# Substitutions in a minibinder against a Sphingomonas PepSY domain-containing protein

The target is a PepSY domain-containing protein from unclassified Sphingomonas, possibly a single domain of it.

Target sequence: MKTLALIATGLMIAPAPARADQPGQDWISIGQAERVLHREGYRLIEIEPEDDHWEGEATRHGRTWDFRMSPKTGRIIAMEPDTD

Starting binder sequence: MDVEEAVEEIAERTLRQGGLEPLLEYLEEHGYDLEEAYEYFARYLRRRAKGSKARAERYERRIERFRRYLEQ

Modelled complex:
């Protein structure tokens, strides 16, 4: 007997890639990212996962910086002053 | 707490906790109207980004992610 093929219906309409802003499971944690920034003298303000990096904002010496960080190693890829 | 206050408080918290998911989970668990929450969320982040081009760019991406969640 043939099993009925599961024809995608309403469930396929919700194929839920809605969480594209979630970090990968093999990414360093936010706490680990914060410790990396702290070692370099930065205080974390904001952080969010992007497709292939941690991205956010940190302060150092009264200035605000926009950073990108390697998600699996914590290496700071970019650190640019937030000038307006 | 009304929906606007809840959205603003949780949105602010997510800025340090990464991603949109904690806000969406909170709103769904508490039965808030997501269309209404989206409007407050977008307004809040746009107001918060004032004076910073980098923030405006980041926050518009986050606003768009919320919008895409609604369209599912």
């Amino acid at each position: 007997m043939k099993t009925l093929a599961l024809i995608a219906t309403g469930l396929m309409i919700a194929p839920a890639p809605a969480r594209a802003d979630q970090p990968g499971q093999d990414w360093i944690s936010i706490g680990q990212a914060e410790r990396v920034l702290h070692r370099e003298g930065y205080r974390l303000i904001e952080i969010e996962p992007e497709d292939d990096h941690w991205e956010g904002e940190a302060t150092r010496h009264g200035r605000t910086w926009d950073f990108r960080m390697s998600p699996k190693t914590g290496r700071i890829i970019a650190m640019e002053p937030d000038t307006d | 707490m009304d929906v606007e206050e809840a959205v603003e408080e949780i949105a602010e918290r997510t800025l340090r906790q990464g991603g949109l998911e904690p806000l969406l989970e909170y709103l769904e668990e508490h039965g808030y109207d997501l269309e209404e929450a989206y409007e407050y969320f977008a307004r809040y982040l746009r107001r918060r980004a004032k004076g910073s081009k980098a923030r405006a760019e980041r926050y518009e991406r986050r606003i768009e992610r919320f919008r895409r969640y609604l369209e599912q």

All structures and effects on binding described here are computed predictions, not laboratory measurements.

## Lysine in place of Arg62

The binder's Arg62, in helix 4, forms a salt bridge with Glu48 on a target strand. In silico, lysine here should greatly raise affinity, and it is carried forward.

Lys62 keeps the bridge and also packs against target Glu48, which gains a hydrogen bond from the binder's Gly19 backbone. Binder Arg58 loses its bridge to target Asp66. The smaller cation may let the strand settle closer.

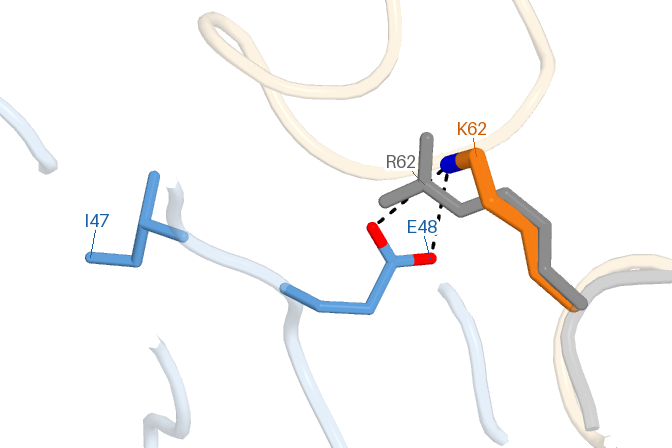
Lysine in place of Arg62 near target Ile47 and Glu48, with the old side chain gray, the new one orange and target residues blue. In every panel, a dashed line is a polar contact in that particular model; a bond that most other predictions lack is treated as absent in the text.

## Proline in place of Arg48, methionine in place of Arg55, lysine in place of Arg61, alanine in place of Lys62

The binder's Arg48, in helix 3, pairs with target Glu46. In helix 4, Arg55 pairs with target Glu57, Arg61 with Glu50 and Glu55, and Lys62 with Glu48. These substitutions seem to hurt predicted binding badly and are dropped.

No reliable complex emerges. Losing positive charge opposite an acidic surface is a likely cause, and proline may also disrupt helix 3.

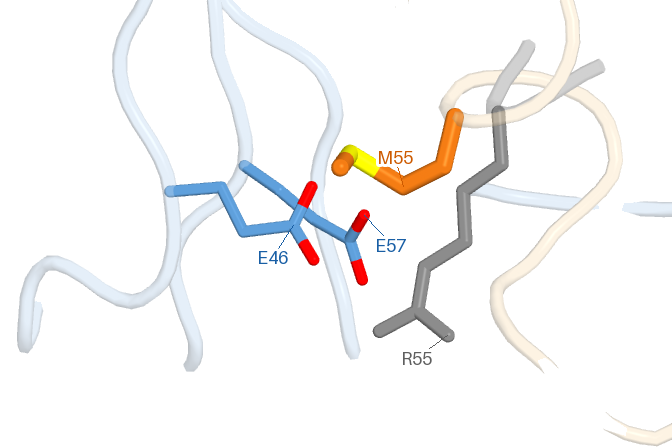
Methionine in place of Arg55, overlaid on the earlier design's pose, with target Glu46 and Glu57.

## Arginine in place of Leu15, glutamine in place of Glu21, arginine in place of Glu25, arginine in place of Lys62

The binder's Leu15, in helix 1, packs against target Glu46 and shares a backbone hydrogen bond with Ile47. Binder Glu21 and Glu25, in helix 2, make no lasting contact, while Lys62 pairs with target Glu48. The computed verdict is beneficial, and this variant becomes the best design so far.

Arg15 keeps leucine's contacts and adds bridges to target Glu46 and Glu57. Gln21 hydrogen-bonds to target Asp21 and rests against Gln22, while Arg25 stays free. Arg62 spans target Glu46 and Glu48, although the Gly19 bond disappears. Better charge complementarity probably helps, but no single substitution can be credited.

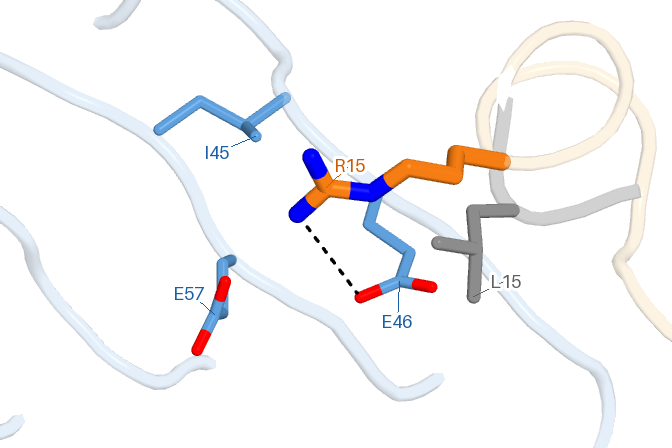
Arginine in place of Leu15, with target Ile45, Glu46 and Glu57.

## Threonine in place of Arg16, arginine in place of Tyr59, tyrosine in place of Arg65

The binder's Arg16, in a loop, pairs with target Glu34 and hydrogen-bonds to the Leu44 backbone. In helix 4, Tyr59 packs against and hydrogen-bonds to target Glu46, while Arg65 touches Asp21 and pairs with Glu48 and Glu50. Predicted affinity probably sinks far below that of the best design so far, so the variant is discarded.

Thr16 merely packs against target Leu44 and Ile45, and Tyr65 against Asp21. Arg59 bridges to target Glu46 and Glu57, apparently without offsetting the polar contacts lost.

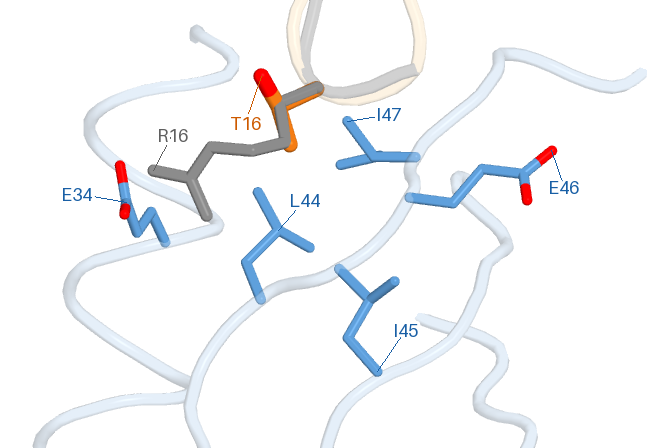
Threonine in place of Arg16, with target Glu34 and Leu44 through Ile47.

## Arginine in place of Gly18, glutamate in place of Gln21, leucine in place of Glu28

The binder's Gly18, in a loop, shares a backbone hydrogen bond with target Ile47. Binder Gln21 contacts target Asp21 and Gln22, while Glu28, in helix 2, has no steady partner. Modelled binding after these substitutions is much weaker, and none is kept.

Arg18 loses the backbone bond and lies against target Pro23. Glu21 only grazes target Gln22, perhaps repelled by Asp21, and Leu28 makes no stable contact. Either the altered loop or the added acid could be responsible.

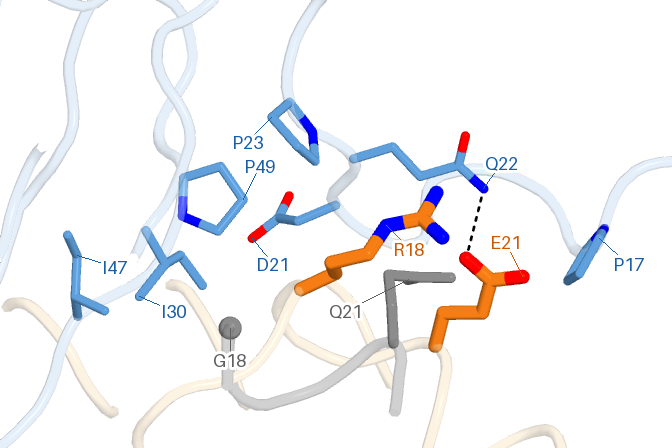
Arginine in place of Gly18 and glutamate in place of Gln21, with target Asp21, Gln22, Pro23, Ile47 and Pro49.

## Tyrosine in place of Arg16, valine in place of Leu20, leucine in place of Arg55, methionine in place of Arg62

The binder's Arg16, Arg55 and Arg62 pair with target Glu34, Glu57 and the Glu46/Glu48 patch, respectively. Binder Leu20, in helix 2, brushes target Asp21. The prediction marks this variant as strongly affinity-lowering, and it is set aside.

The binder cannot be placed with confidence, plausibly because uncharged side chains cannot replace the arginines' salt bridges.

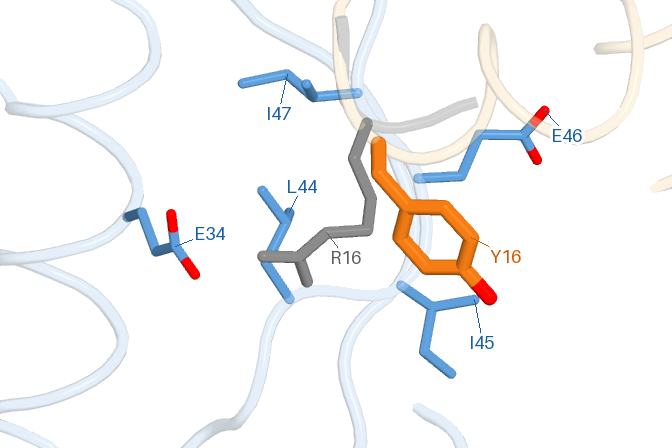
Tyrosine in place of Arg16, overlaid on the earlier design's pose, with target Glu34 and Leu44 through Ile47.

## Proline in place of Gln21

The binder's Gln21 hydrogen-bonds to target Asp21 and packs against it and Gln22. In silico, proline should leave affinity about unchanged, so glutamine stays.

Pro21 gives up the hydrogen bond but packs against target Asp21, Gln22 and Pro49. Proline is often tolerated near the start of a helix, and its packing may compensate.

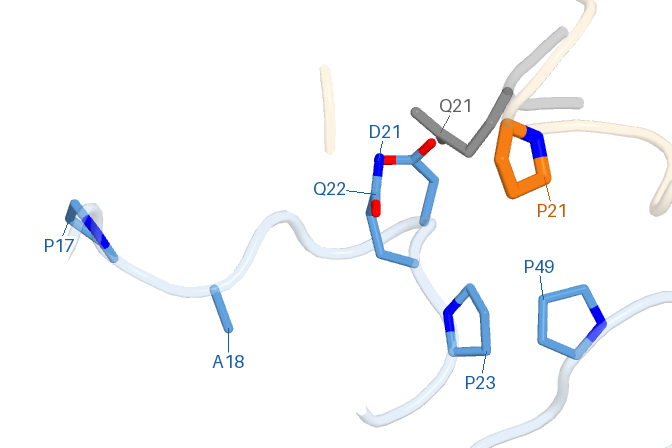
Proline in place of Gln21, with target Asp21, Gln22 and Pro49.

## Valine in place of Ala54, phenylalanine in place of Arg62, glutamate in place of Tyr69

In the binder's helix 4, Ala54 grazes target Asp66 and Asp82, Arg62 pairs with Glu46 and Glu48, and Tyr69 has no lasting contact. The combination seems to hurt predicted binding severely and is not retained.

Val54 packs against target Asp66, and Glu69 pairs with target Arg19. Phe62 only rests on target Glu48, which also loses its contacts with binder Arg58. Leaving that acid without these positive partners may outweigh the gains.

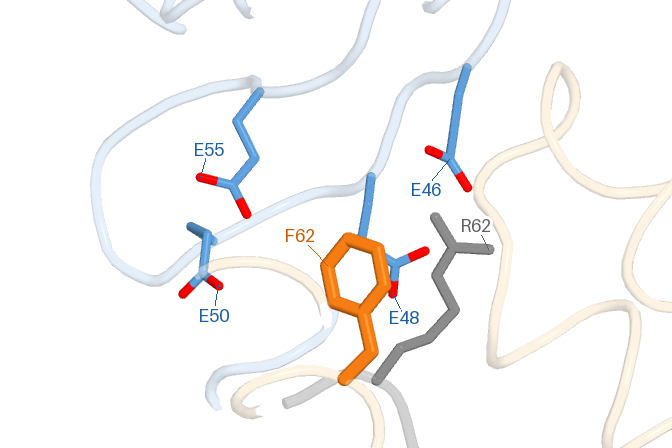
Phenylalanine in place of Arg62, with target Glu46, Glu48, Glu50 and Glu55.

## Valine in place of Glu28, glutamate in place of Arg58, phenylalanine in place of Arg62, glutamine in place of Arg65

The binder's Glu28 has no steady partner. Its Arg58, in helix 4, pairs with target Glu46, Glu48 and Glu57, Arg62 with Glu46 and Glu48, and Arg65 with Glu48 and Glu50. The computed verdict is highly detrimental, and the variant is dropped.

No dependable pose is found. The substitutions strip positive charge from helix 4, and Glu58 would face a cluster of like charges.

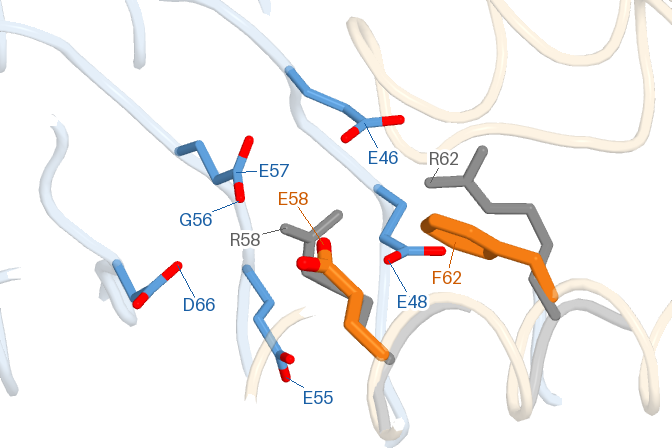
Glutamate in place of Arg58 and phenylalanine in place of Arg62, overlaid on the earlier design's pose, with target Glu46, Glu48, Glu55 and Glu57.

## Serine in place of Arg15, phenylalanine in place of Leu23, lysine in place of Ser52, methionine in place of Arg62

The binder's Arg15 pairs with target Glu46 and Glu57, and Arg62 with Glu46 and Glu48. Binder Leu23, in helix 2, makes no steady contact, while Ser52, in a loop, hydrogen-bonds to target Asp82. Predicted affinity probably falls well below that of the best design so far, which stands.

The docking arrangement is uncertain. Removing these arginines from around target Glu46 is a plausible cause.

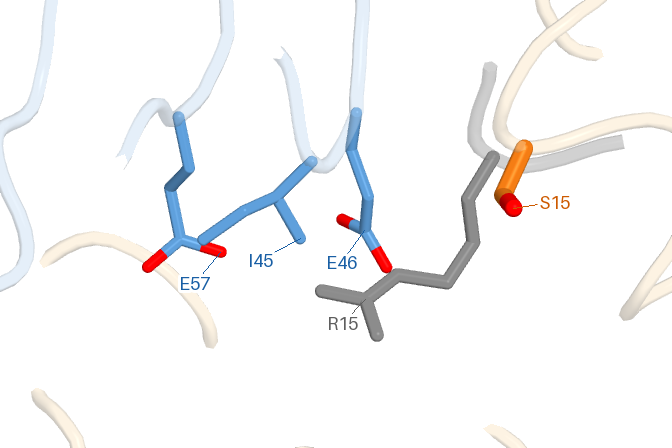
Serine in place of Arg15, with target Ile45, Glu46 and Glu57.

## Phenylalanine in place of Leu23

The binder's Leu23 has no lasting contact with the target. Modelled binding after this substitution alone is stronger, and Phe23 is carried forward.

Phe23 makes no steady target contact either, so the interface does not explain the gain. The larger ring might improve packing within the binder.

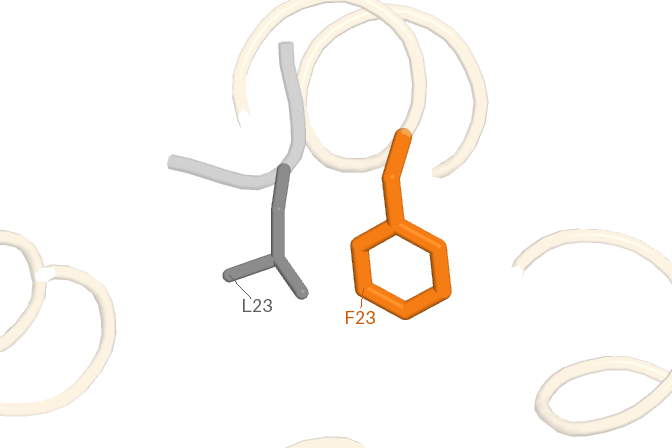
Phenylalanine in place of Leu23, with no target residue near enough to draw.

## Tryptophan in place of Arg55, phenylalanine in place of Tyr59, leucine in place of Arg62, lysine in place of Arg65

Along the binder's helix 4, Arg55 pairs with target Glu57, Tyr59 hydrogen-bonds to Glu46, Arg62 pairs with Glu46 and Glu48, and Arg65 with Glu50. This variant is predicted to be sharply affinity-lowering and is discarded.

No credible complex results. Apart from lysine, the replacements are largely nonpolar and probably suit the target's carboxylates poorly.

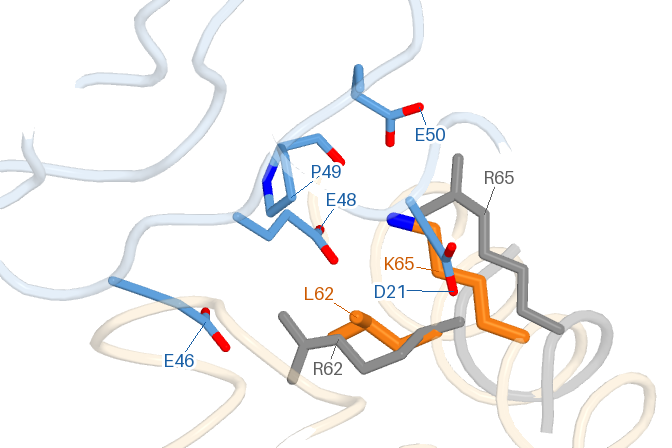
Lysine in place of Arg65 and leucine in place of Arg62, overlaid on the earlier design's pose, with target Asp21, Glu46, Glu48 and Glu50.

## Tyrosine in place of Phe41

The binder's Phe41, in helix 3, makes no steady target contact. In silico, tyrosine should not appreciably alter affinity, and it is not adopted here.

Tyr41 also stays clear of the target, which may be why its hydroxyl matters little. Binder Arg15 loses its bridge to target Glu57 without evident cost.

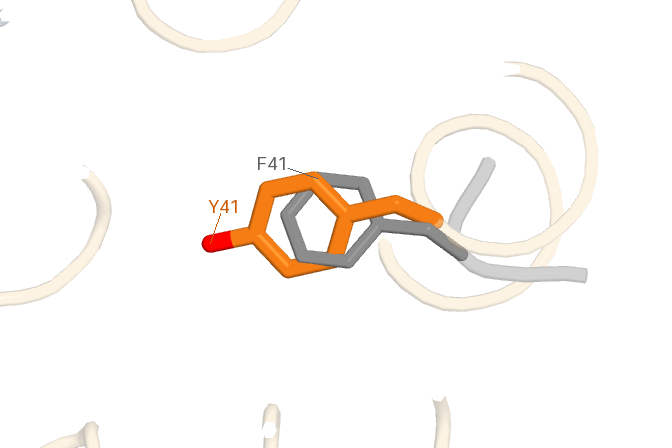
Tyrosine in place of Phe41, with no target residue near enough to draw.

## Arginine in place of Gly18

The binder's Gly18 bonds backbone to backbone with target Ile47. This substitution alone seems to hurt predicted binding greatly, so glycine stays.

Arg18 again loses that bond and lies against target Pro23, while binder Arg15 releases target Glu57. The loop probably needs glycine's small size or flexibility to meet the strand, and added positive charge does not compensate.

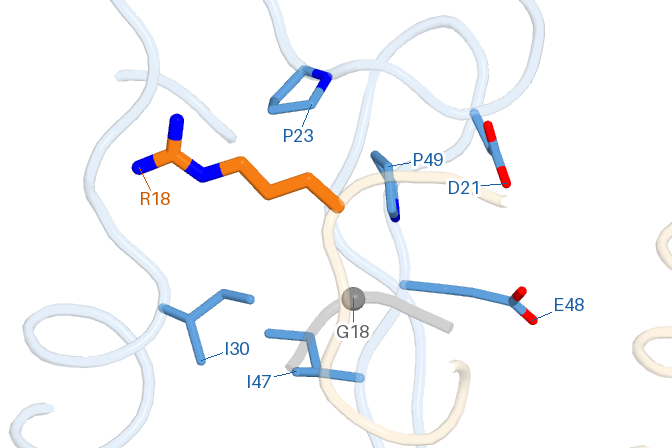
Arginine in place of Gly18, with target Pro23, Ile47, Glu48 and Pro49.

## Serine in place of Asp2

The binder's Asp2, at its N-terminus, has no stable target contact. The computed verdict on serine is inconsequential, and the best design so far is unchanged.

Ser2 likewise finds no partner, though binder Arg65 gains a bridge to target Glu48. The position is probably too remote to matter much alone.

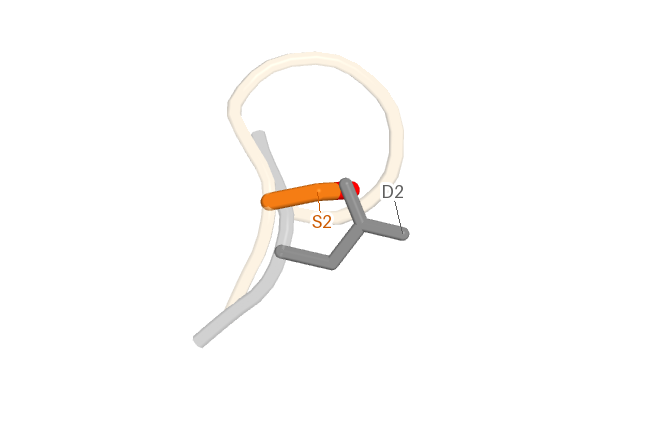
Serine in place of Asp2, with no target residue near enough to draw.

## Serine in place of Asp2, tyrosine in place of Phe41, glutamine in place of Arg48

None of these binder residues now contacts the target steadily, including Arg48, which originally paired with target Glu46. Predicted affinity probably rises above that of the best design so far, and all three substitutions are kept.

The new residues make no lasting contacts and binder Arg15 loses target Glu57, so the contacts leave the gain unexplained. Ser2 and Tyr41 are each neutral alone, which suggests Gln48 or a combined effect.

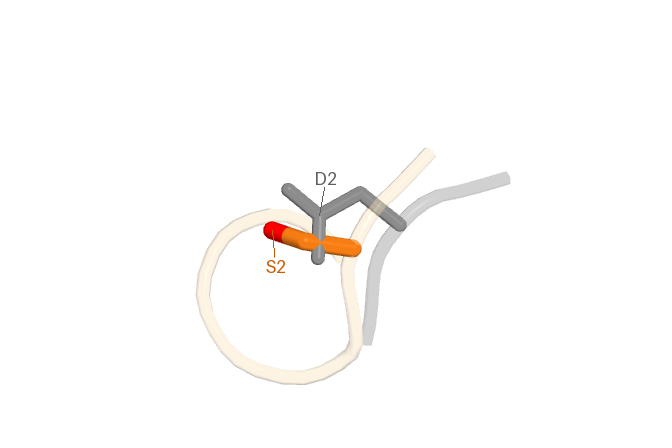
Serine in place of Asp2, with no target residue near enough to draw.

## The final design

This last variant is the best overall, with a confidently modelled interface and far better predicted binding than the starting design. It carries Ser2, Arg15, Gln21, Phe23, Arg25, Tyr41 and Gln48, with position 62 back to arginine.

Final binder sequence: MSVEEAVEEIAERTRRQGGLQPFLRYLEEHGYDLEEAYEYYARYLRRQAKGSKARAERYERRIERFRRYLEQ

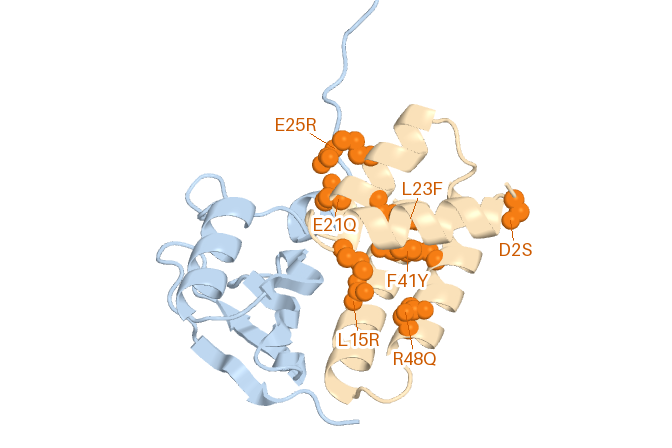
The final complex, with the target pale blue, the binder pale orange and side chains that differ from the start as orange spheres.

## What the predictions favor

The predictions favor long, positive side chains facing the target's acidic strands. The binder's Arg55, Arg58, Arg61, Arg62 and Arg65 cover target Glu46, Glu48, Glu50, Glu55 and Glu57, with Tyr59 adding a hydrogen bond to Glu46. Position 62 accepts lysine or arginine. Every variant with an uncharged residue there fares much worse, though always alongside other substitutions.

The binder's Arg15 and Gly18 hold target Ile47 through backbone hydrogen bonds, while Arg15 also pairs with Glu46 and Arg16 with Glu34. At the margins, binder Ser52 hydrogen-bonds to target Asp82, and position 21 accepts neutral glutamine or proline beside target Asp21. Away from the interface, phenylalanine is favored over leucine at binder position 23.

The models argue against a bulky residue in place of Gly18, acids facing the target's carboxylates, and wholesale replacement of helix 4's cations with nonpolar side chains.